# Minibinder variants against 2,4-dihydroxyhept-2-ene-1,7-dioic acid aldolase

Target sequence: MIRSVATWKTDHAPKYLVQLCKHFAHKIEVSYSEAQGECRFVCGTVRLEADEQGLRMEATSPDLDQLQQTESVIERHLVRFAFRENLEALAWQRIDAPVETGQPHAQKVTS

Starting binder sequence: GVEYDDDGSRYFIDDNGNFVEFYKYNGYVYLYYYPNEEAAADPYSDDDEYVEFEAPAGDEAIIARVKEIVRKLQ

Predicted starting complex, target first:
């Protein structure tokens, strides 16, 4: 599995998290609160975290093509929902961490 | 009429066959307008119109406002 992360600074992160999750909840498998969410698309899984500093989105997929599709679907919807804040795109950064049961060891952030 | 799903989202099909989905959250109504039911069910669909507005009091007022907006989108 390969992974990427995007973080977007917004004062309304819980709102966008809930809006994204509710939008997908009757289309795919979704679980969420105002602070955390998970959307299981066919091409990959998006995990969302919201706090006062912003919205963090992590996409996980079997290969690069599916990762790009997973990134695209969540990004397009967020861009549409965030029209008042003029969000145009997310900056996705690959993180090459192995999938593990339990706690993650480290995260790489590349530009 | 207006139908409900398990998460409190509401939907109907307009006179032109367009699929309208809406729900209320945190004092606002969020409205999604699709060309058909297949597009509305597809998580990868891009379409078409998205509108949000401050929720008026009561379900009847919300539904009336949604129908007014949909009429203008046609």
């Amino acid at each position: 599995m390969i992974r990427s992360v995007a973080t977007w600074k917004t004062d309304h992160a819980p709102k966008y998290l809930v809006q994204l999750c509710k939008h997908f909840a009757h289309k795919i498998e979704v679980s969420y609160s105002e602070a955390q969410g998970e959307c299981r698309f066919v091409c990959g899984t998006v995990r969302l975290e919201a706090d006062e500093q912003g919205l963090r989105m992590e996409a996980t997929s079997p290969d690069l093509d599916q990762l790009q599709q997973t990134e695209s679907v969540i990004e397009r919807h967020l861009v549409r929902f965030a029209f008042r804040e003029n969000l145009e795109a997310l900056a996705w950064q690959r993180i090459d961490a192995p999938v593990e049961t339990g706690q993650p060891h480290a995260q790489k952030v590349t530009s | 009429g207006v139908e409900y799903d398990d998460d409190g989202s509401r939907y109907f099909i307009d006179d032109n066959g367009n699929f309208v989905e809406f729900y209320k959250y945190n004092g606002y109504v969020y409205l999604y307008y699709y060309p058909n039911e297949e597009a509305a069910a597809d998580p990868y669909s891009d379409d078409d119109e998205y509108v949000e507005f401050e929720a008026p009091a009561g379900d009847e007022a919300i539904i009336a406002r949604v129908k007014e907006i949909v009429r203008k989108l046609q």

All structures here are predicted, and whether a mutation strengthens, weakens or preserves binding is judged by calculation, not measurement.

## Around target R84, K27 and V18

Step 1 applies E52K to the starting design, the first running best. E52, on binder strand 5, lies against target F83 and R84 and forms a salt bridge with R84. Predicted affinity is far lower, and the mutation is dropped. The variant cannot be placed reliably on the target, so its contacts are unknown. A likely cause is that lysine turns an attraction to R84 into a repulsion.

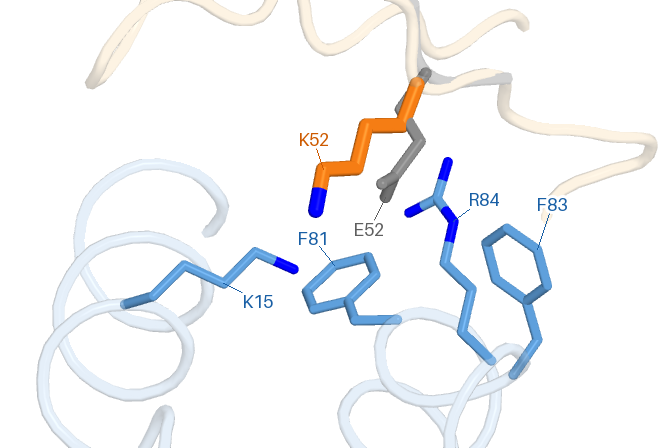
E52K, overlaid on the earlier design's pose near target F83 and R84, with the old side chain gray, the new one orange and target residues blue. The close-ups each come from a single predicted structure, whose polar contacts are dashed; a bond that most other predictions lack is treated as absent in the text.

Step 2 is A41Y in the binder's helix, where alanine only grazes target K27. The variant scores about level with the running best and is not kept. The tyrosine merely brushes target H26 and K27, which suggests that there is room for a ring here but little for it to grip.

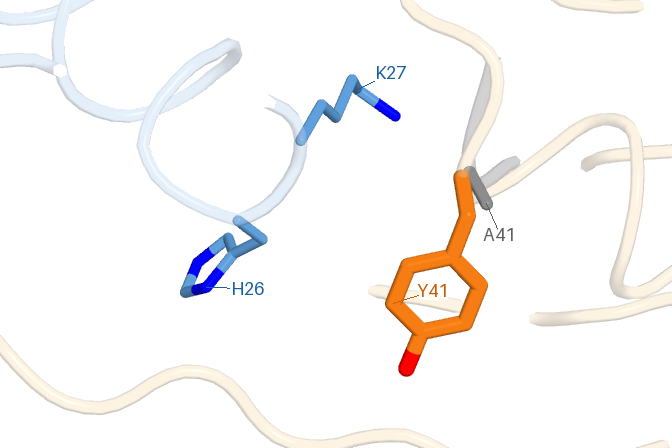
A41Y beside target H26 and K27.

Step 3 makes P43Y in the loop after the binder's helix. The proline nestles among target F24, K27, I28 and F41. The calculation disfavors the mutation, so proline stays. No dependable model of the complex emerges. Proline is compact and restricts its backbone, so tyrosine may either crowd this largely nonpolar pocket or loosen the loop.

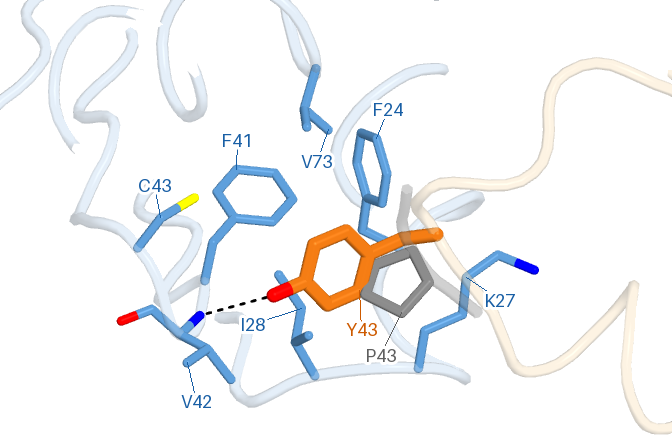
P43Y with target F24, K27, I28 and F41.

Step 4, Y25S, changes a tyrosine on binder strand 3 that rests against target V18 and hydrogen bonds to target E34. Predicted affinity is essentially unchanged, and the starting design remains the running best. Serine makes only faint contact with target V18 and K22, and binder Y30 loses its contact with target K15. The ring and its hydrogen bond apparently bring little net benefit.

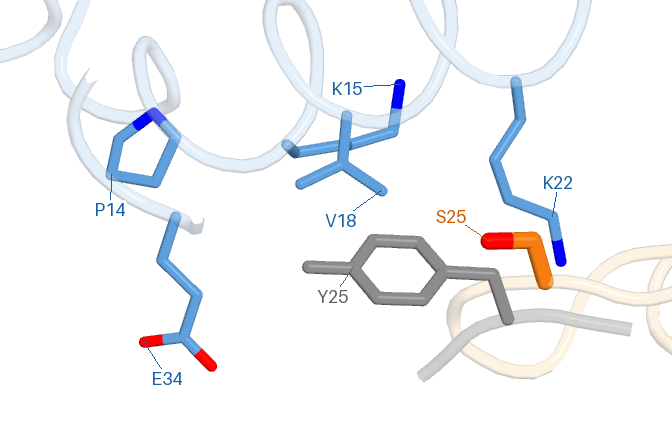
Y25S near target K15, V18, K22 and E34.

## Target H26, R80 and the pocket at F41

Step 5 combines D5Y on binder strand 1 with D48Y in the loop before strand 5. Both aspartates are at the edge of contact, D5 with target H26 and D48 with target R80. The pair is expected to enhance affinity greatly, and this variant becomes the running best. Y5 now lies against H26, while Y48 contacts target H77 and R80 and hydrogen bonds to R80 through its backbone. Binder D7 gains a hydrogen bond to H26 and binder Y32 gains one to target Q19, while binder Y23 loses its bond to the Q19 backbone. The rings probably cover surface that the short aspartates leave open, but this step cannot divide the credit between them.

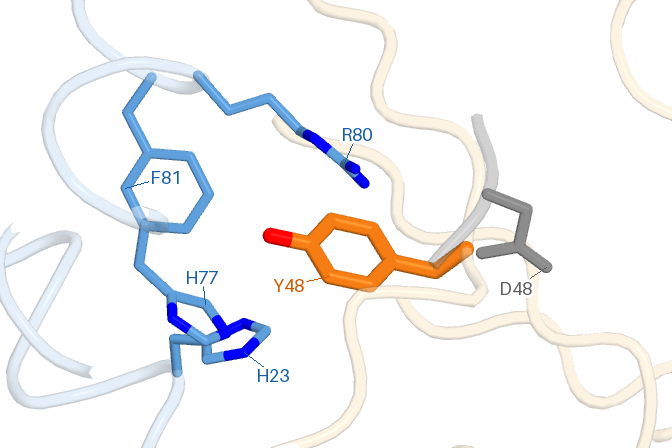
D48Y with target H23, H77, R80 and F81.

Step 6 tries P43Y on the new running best, where the proline still sits among target F24, K27, I28 and F41. The variant scores far below it and is set aside. Tyrosine keeps those neighbors, reaches target V73 and hydrogen bonds to the backbone of target V42. Binder Y44, however, loses its own bond to that backbone, while elsewhere binder S9 gains one to target H26. The new ring seems to compete with Y44, and its added contacts may come at the cost of the loop's shape.

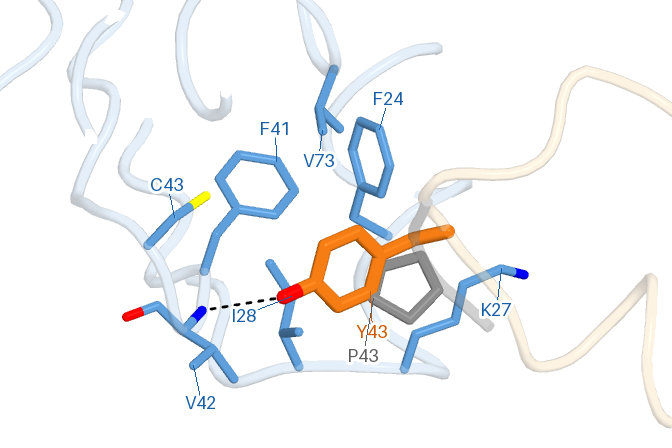
P43Y among target F24, I28, F41, V42 and V73.

Step 7 pairs Y32Q with P43M. Y32, on binder strand 4, hydrogen bonds to target Q19 and touches target H23 and F81, while P43 occupies its usual pocket. Predicted affinity is lower, and neither mutation is carried forward. Q32 hydrogen bonds to H23 and still meets F81. M43 contacts target K27, I28, F41 and V42 but no longer F24. Binder Y44 again loses its bond to the V42 backbone, and binder D46 loses its close packing with target R76. A disturbed loop would fit the other results at position 43, though losing the ring at position 32 could also be responsible.

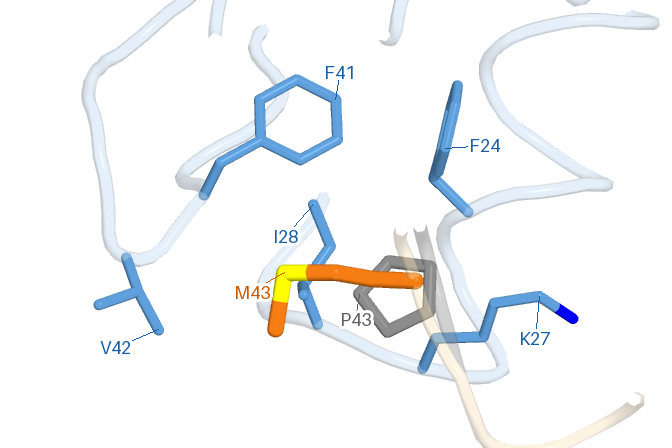
P43M with target F24, K27, I28, F41 and V42.

Step 8 is D7N, in the loop after binder strand 1. D7 holds target K22 through a salt bridge and a hydrogen bond from its own backbone, and it both touches and hydrogen bonds to target H26. The calculation strongly disfavors the change, and D7 is retained. Asparagine only skims target K22, A25 and H26, and binder D46 loses its packing against target R76. Since the two side chains are nearly the same size, the negative charge is probably what secures this loop.

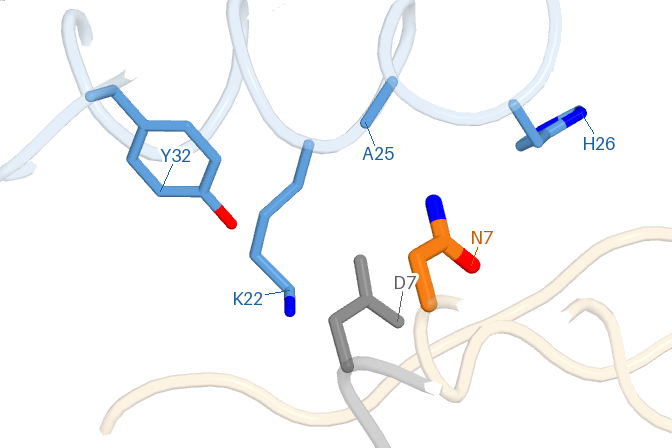
D7N near target K22, A25 and H26.

## The binder's first strands and the loop after its helix

Step 9 makes R10Y on binder strand 2, where arginine has no lasting contact with the target. The mutation is expected to leave affinity about where it was, and it is not adopted. Tyrosine finds no steady partner either, so the position appears to lie outside the interface.

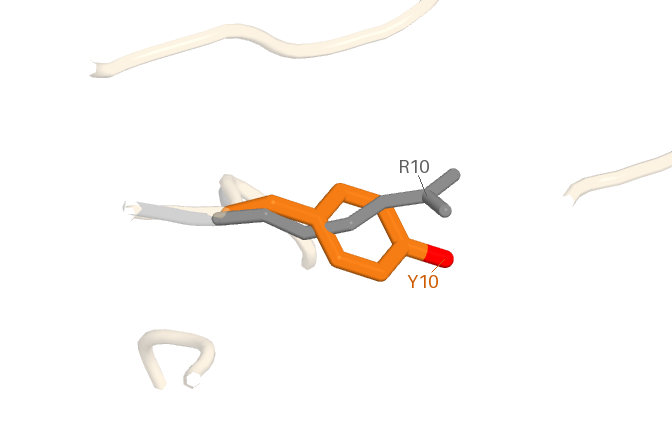
R10Y, with no target residue near enough to be drawn.

Step 10 combines P43Y with Y48D. In the running best, P43 contacts target F24, K27, I28 and F41, and Y48 lies against target H77 and R80, with a backbone hydrogen bond to R80. Together the mutations are expected to reduce affinity sharply, and both are discarded. Y43 again reaches target V73 and takes over the bond to the target V42 backbone from binder Y44. D48 trades the tyrosine's contacts for a salt bridge with R80. Because P43Y alone is already strongly disfavored in this background, the separate worth of Y48 remains unclear.

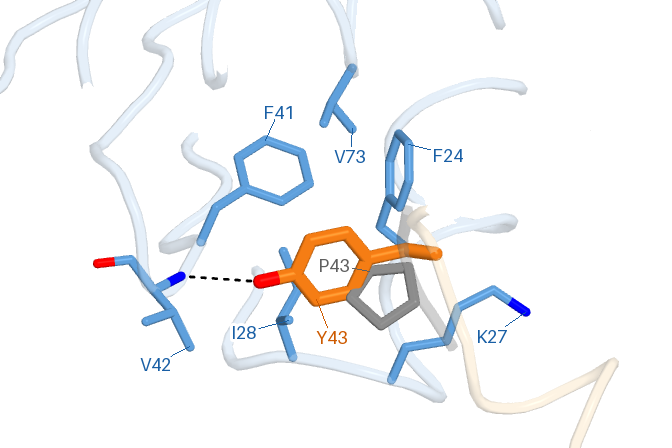
P43Y beside target F24, K27, I28, F41, V42 and V73.

Step 11 changes two neighbors in the same binder loop, with S45E and D46N. S45 scarcely reaches target H77. D46 rests against target R76, forms a salt bridge with it, and hydrogen bonds through its backbone to target R80. The variant scores below the running best, which stands. E45 remains marginal at H77, and N46 keeps the aspartate's contacts except that a neutral hydrogen bond replaces the salt bridge. The lost charge pairing is the likeliest cause, although neither mutation is tested alone.

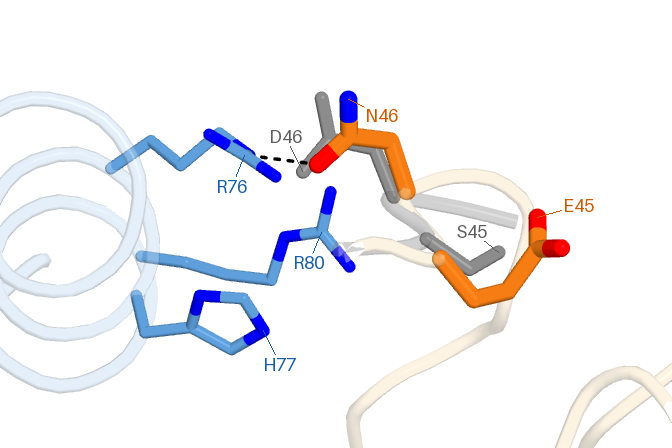
S45E and D46N with target R76, H77 and R80.

Step 12, Y5H, exchanges the binder ring that lies against target H26. Predicted affinity falls, so tyrosine stays. Histidine touches the same target residue, and the contacts do not explain the difference. Its smaller, more polar ring may cover H26 less effectively.

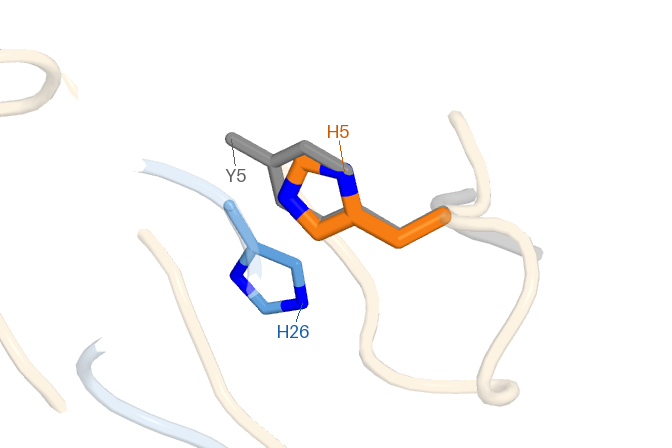
Y5H next to target H26.

## The target's helical face from K15 to K27

Step 13 is Y25L on binder strand 3. In the running best, this tyrosine contacts target K15 and V18 and hydrogen bonds to target E34. The calculation favors the mutation, and L25 joins the running best. Leucine fits against target K15, V18 and Q19 without the E34 bond. Packing is lost between binder E21 and target H26, and between binder Y30 and K15. Taken with the neutral result for serine in the starting design, this suggests that the E34 bond is dispensable and that a branched nonpolar side chain suits the helix surface better.

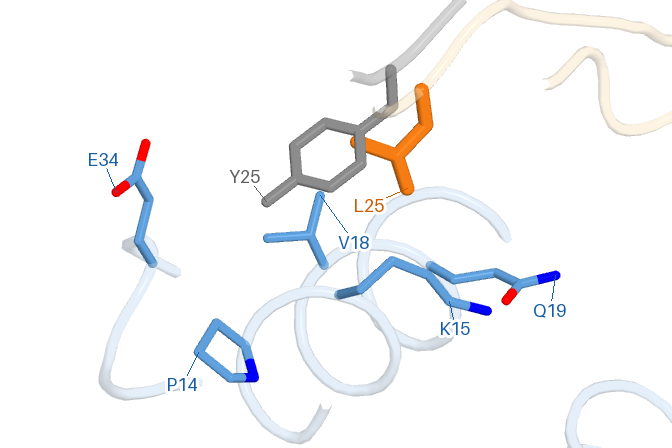
Y25L with target K15, V18, Q19 and E34.

Step 14 applies A41Y to the updated running best, where the alanine still has only glancing contact with target K27. Predicted affinity hardly moves, and alanine is kept. This time the ring settles against target H26, with no evident benefit. Perhaps H26, already engaged by binder Y5, D7 and E21, has little more to offer.

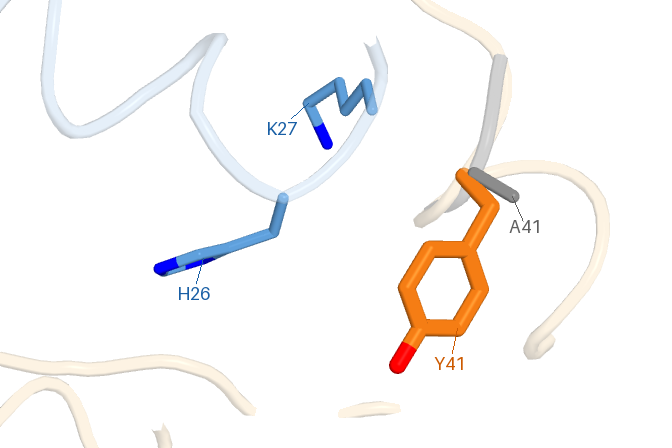
A41Y with target H26 and K27.

Step 15 makes Y5D, putting the starting residue back in place of the binder tyrosine that covers target H26. The variant scores far below the running best and is dropped. D5 leaves H26 and only grazes target K22. Binder D7 loses its salt bridge to K22, binder E21 loses its hydrogen bond to H26, and binder S9 shifts its hydrogen bond from K22 to H26. This single reversal shows that Y5 matters to the prediction in its own right, probably by steadying the surrounding polar network as well as through direct contact.

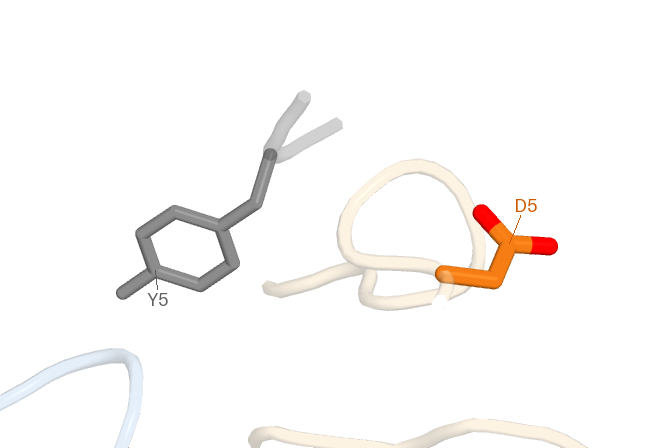
Y5D, with the old binder overlaid on the new pose and no target residue near enough to be drawn.

Step 16, Y34F, removes a hydroxyl on binder strand 4 that hydrogen bonds to target K27. The calculation shows no clear preference, so Y34 remains. Phenylalanine lacks the bond and makes only light contact with target H23 and K27. A bond to a flexible lysine may be worth little when water can take its place.

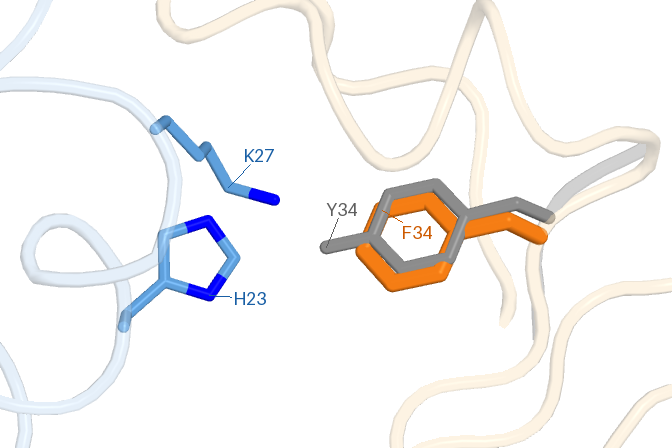
Y34F near target H23 and K27.

Step 17 is Y23D on binder strand 3, where the tyrosine leans against target K22. Predicted affinity is higher, and the variant becomes the running best. D23 forms a salt bridge with K22. Binder D7 gives up its own salt bridge but now nestles against that lysine, and binder S9 loses its hydrogen bond to it. Position 23 may be the better place from which to pair with K22, although the contacts show a change of partner and no added salt bridge.

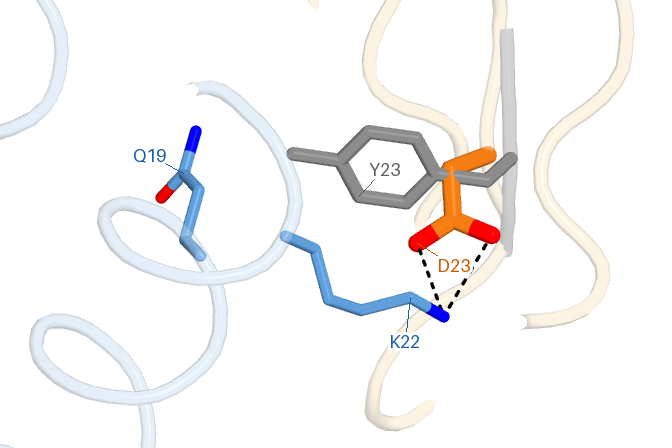
Y23D with target Q19 and K22.

## The whole interface

The best design overall carries D5Y, Y23D, Y25L and D48Y. Its predicted affinity is far higher than that of the starting design, and its interface is modelled with confidence.

Final binder sequence: GVEYYDDGSRYFIDDNGNFVEFDKLNGYVYLYYYPNEEAAADPYSDDYEYVEFEAPAGDEAIIARVKEIVRKLQ

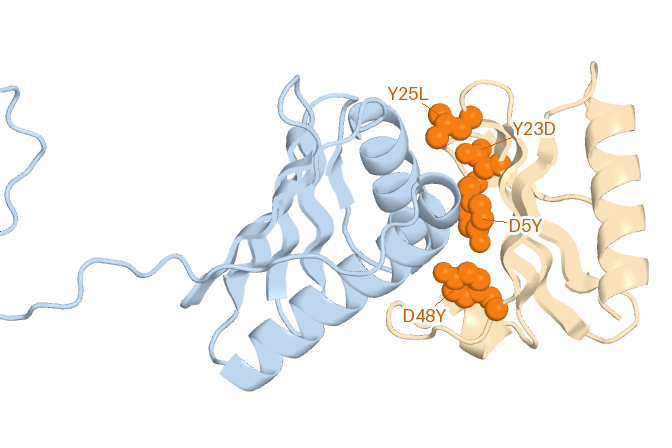
The whole final complex, with the target pale blue, the binder pale orange and the side chains that differ from the start as orange spheres.

The predictions favor acidic side chains opposite several of the target's basic residues: binder D23 at K22, D46 at R76 and E52 at R84, along with D7 between K22 and H26. Neutralizing D7 or reversing the charge of E52 is strongly disfavored. The evidence for D46 points the same way but comes from a double mutation.

Elsewhere the predictions favor a close fit of shape: tyrosine at binder position 5 over target H26, leucine at 25 against target K15, V18 and Q19, and proline at 43 in the pocket by target F24 and F41. Histidine or aspartate at 5 and tyrosine at 43 are best avoided. Binder Y48, against target H77 and R80, and binder Y32, against target H23 and F81, belong to the favored design, though neither is tested alone. Binder Y44 and Y50 also make broad contacts, around target F41 and F81 respectively, but are never varied.

The calculation is largely indifferent to tyrosine at binder positions 10 and 41 and to the hydroxyl of Y34. An added contact is therefore no guarantee of higher predicted affinity, particularly when it displaces a bond that a neighboring residue already makes.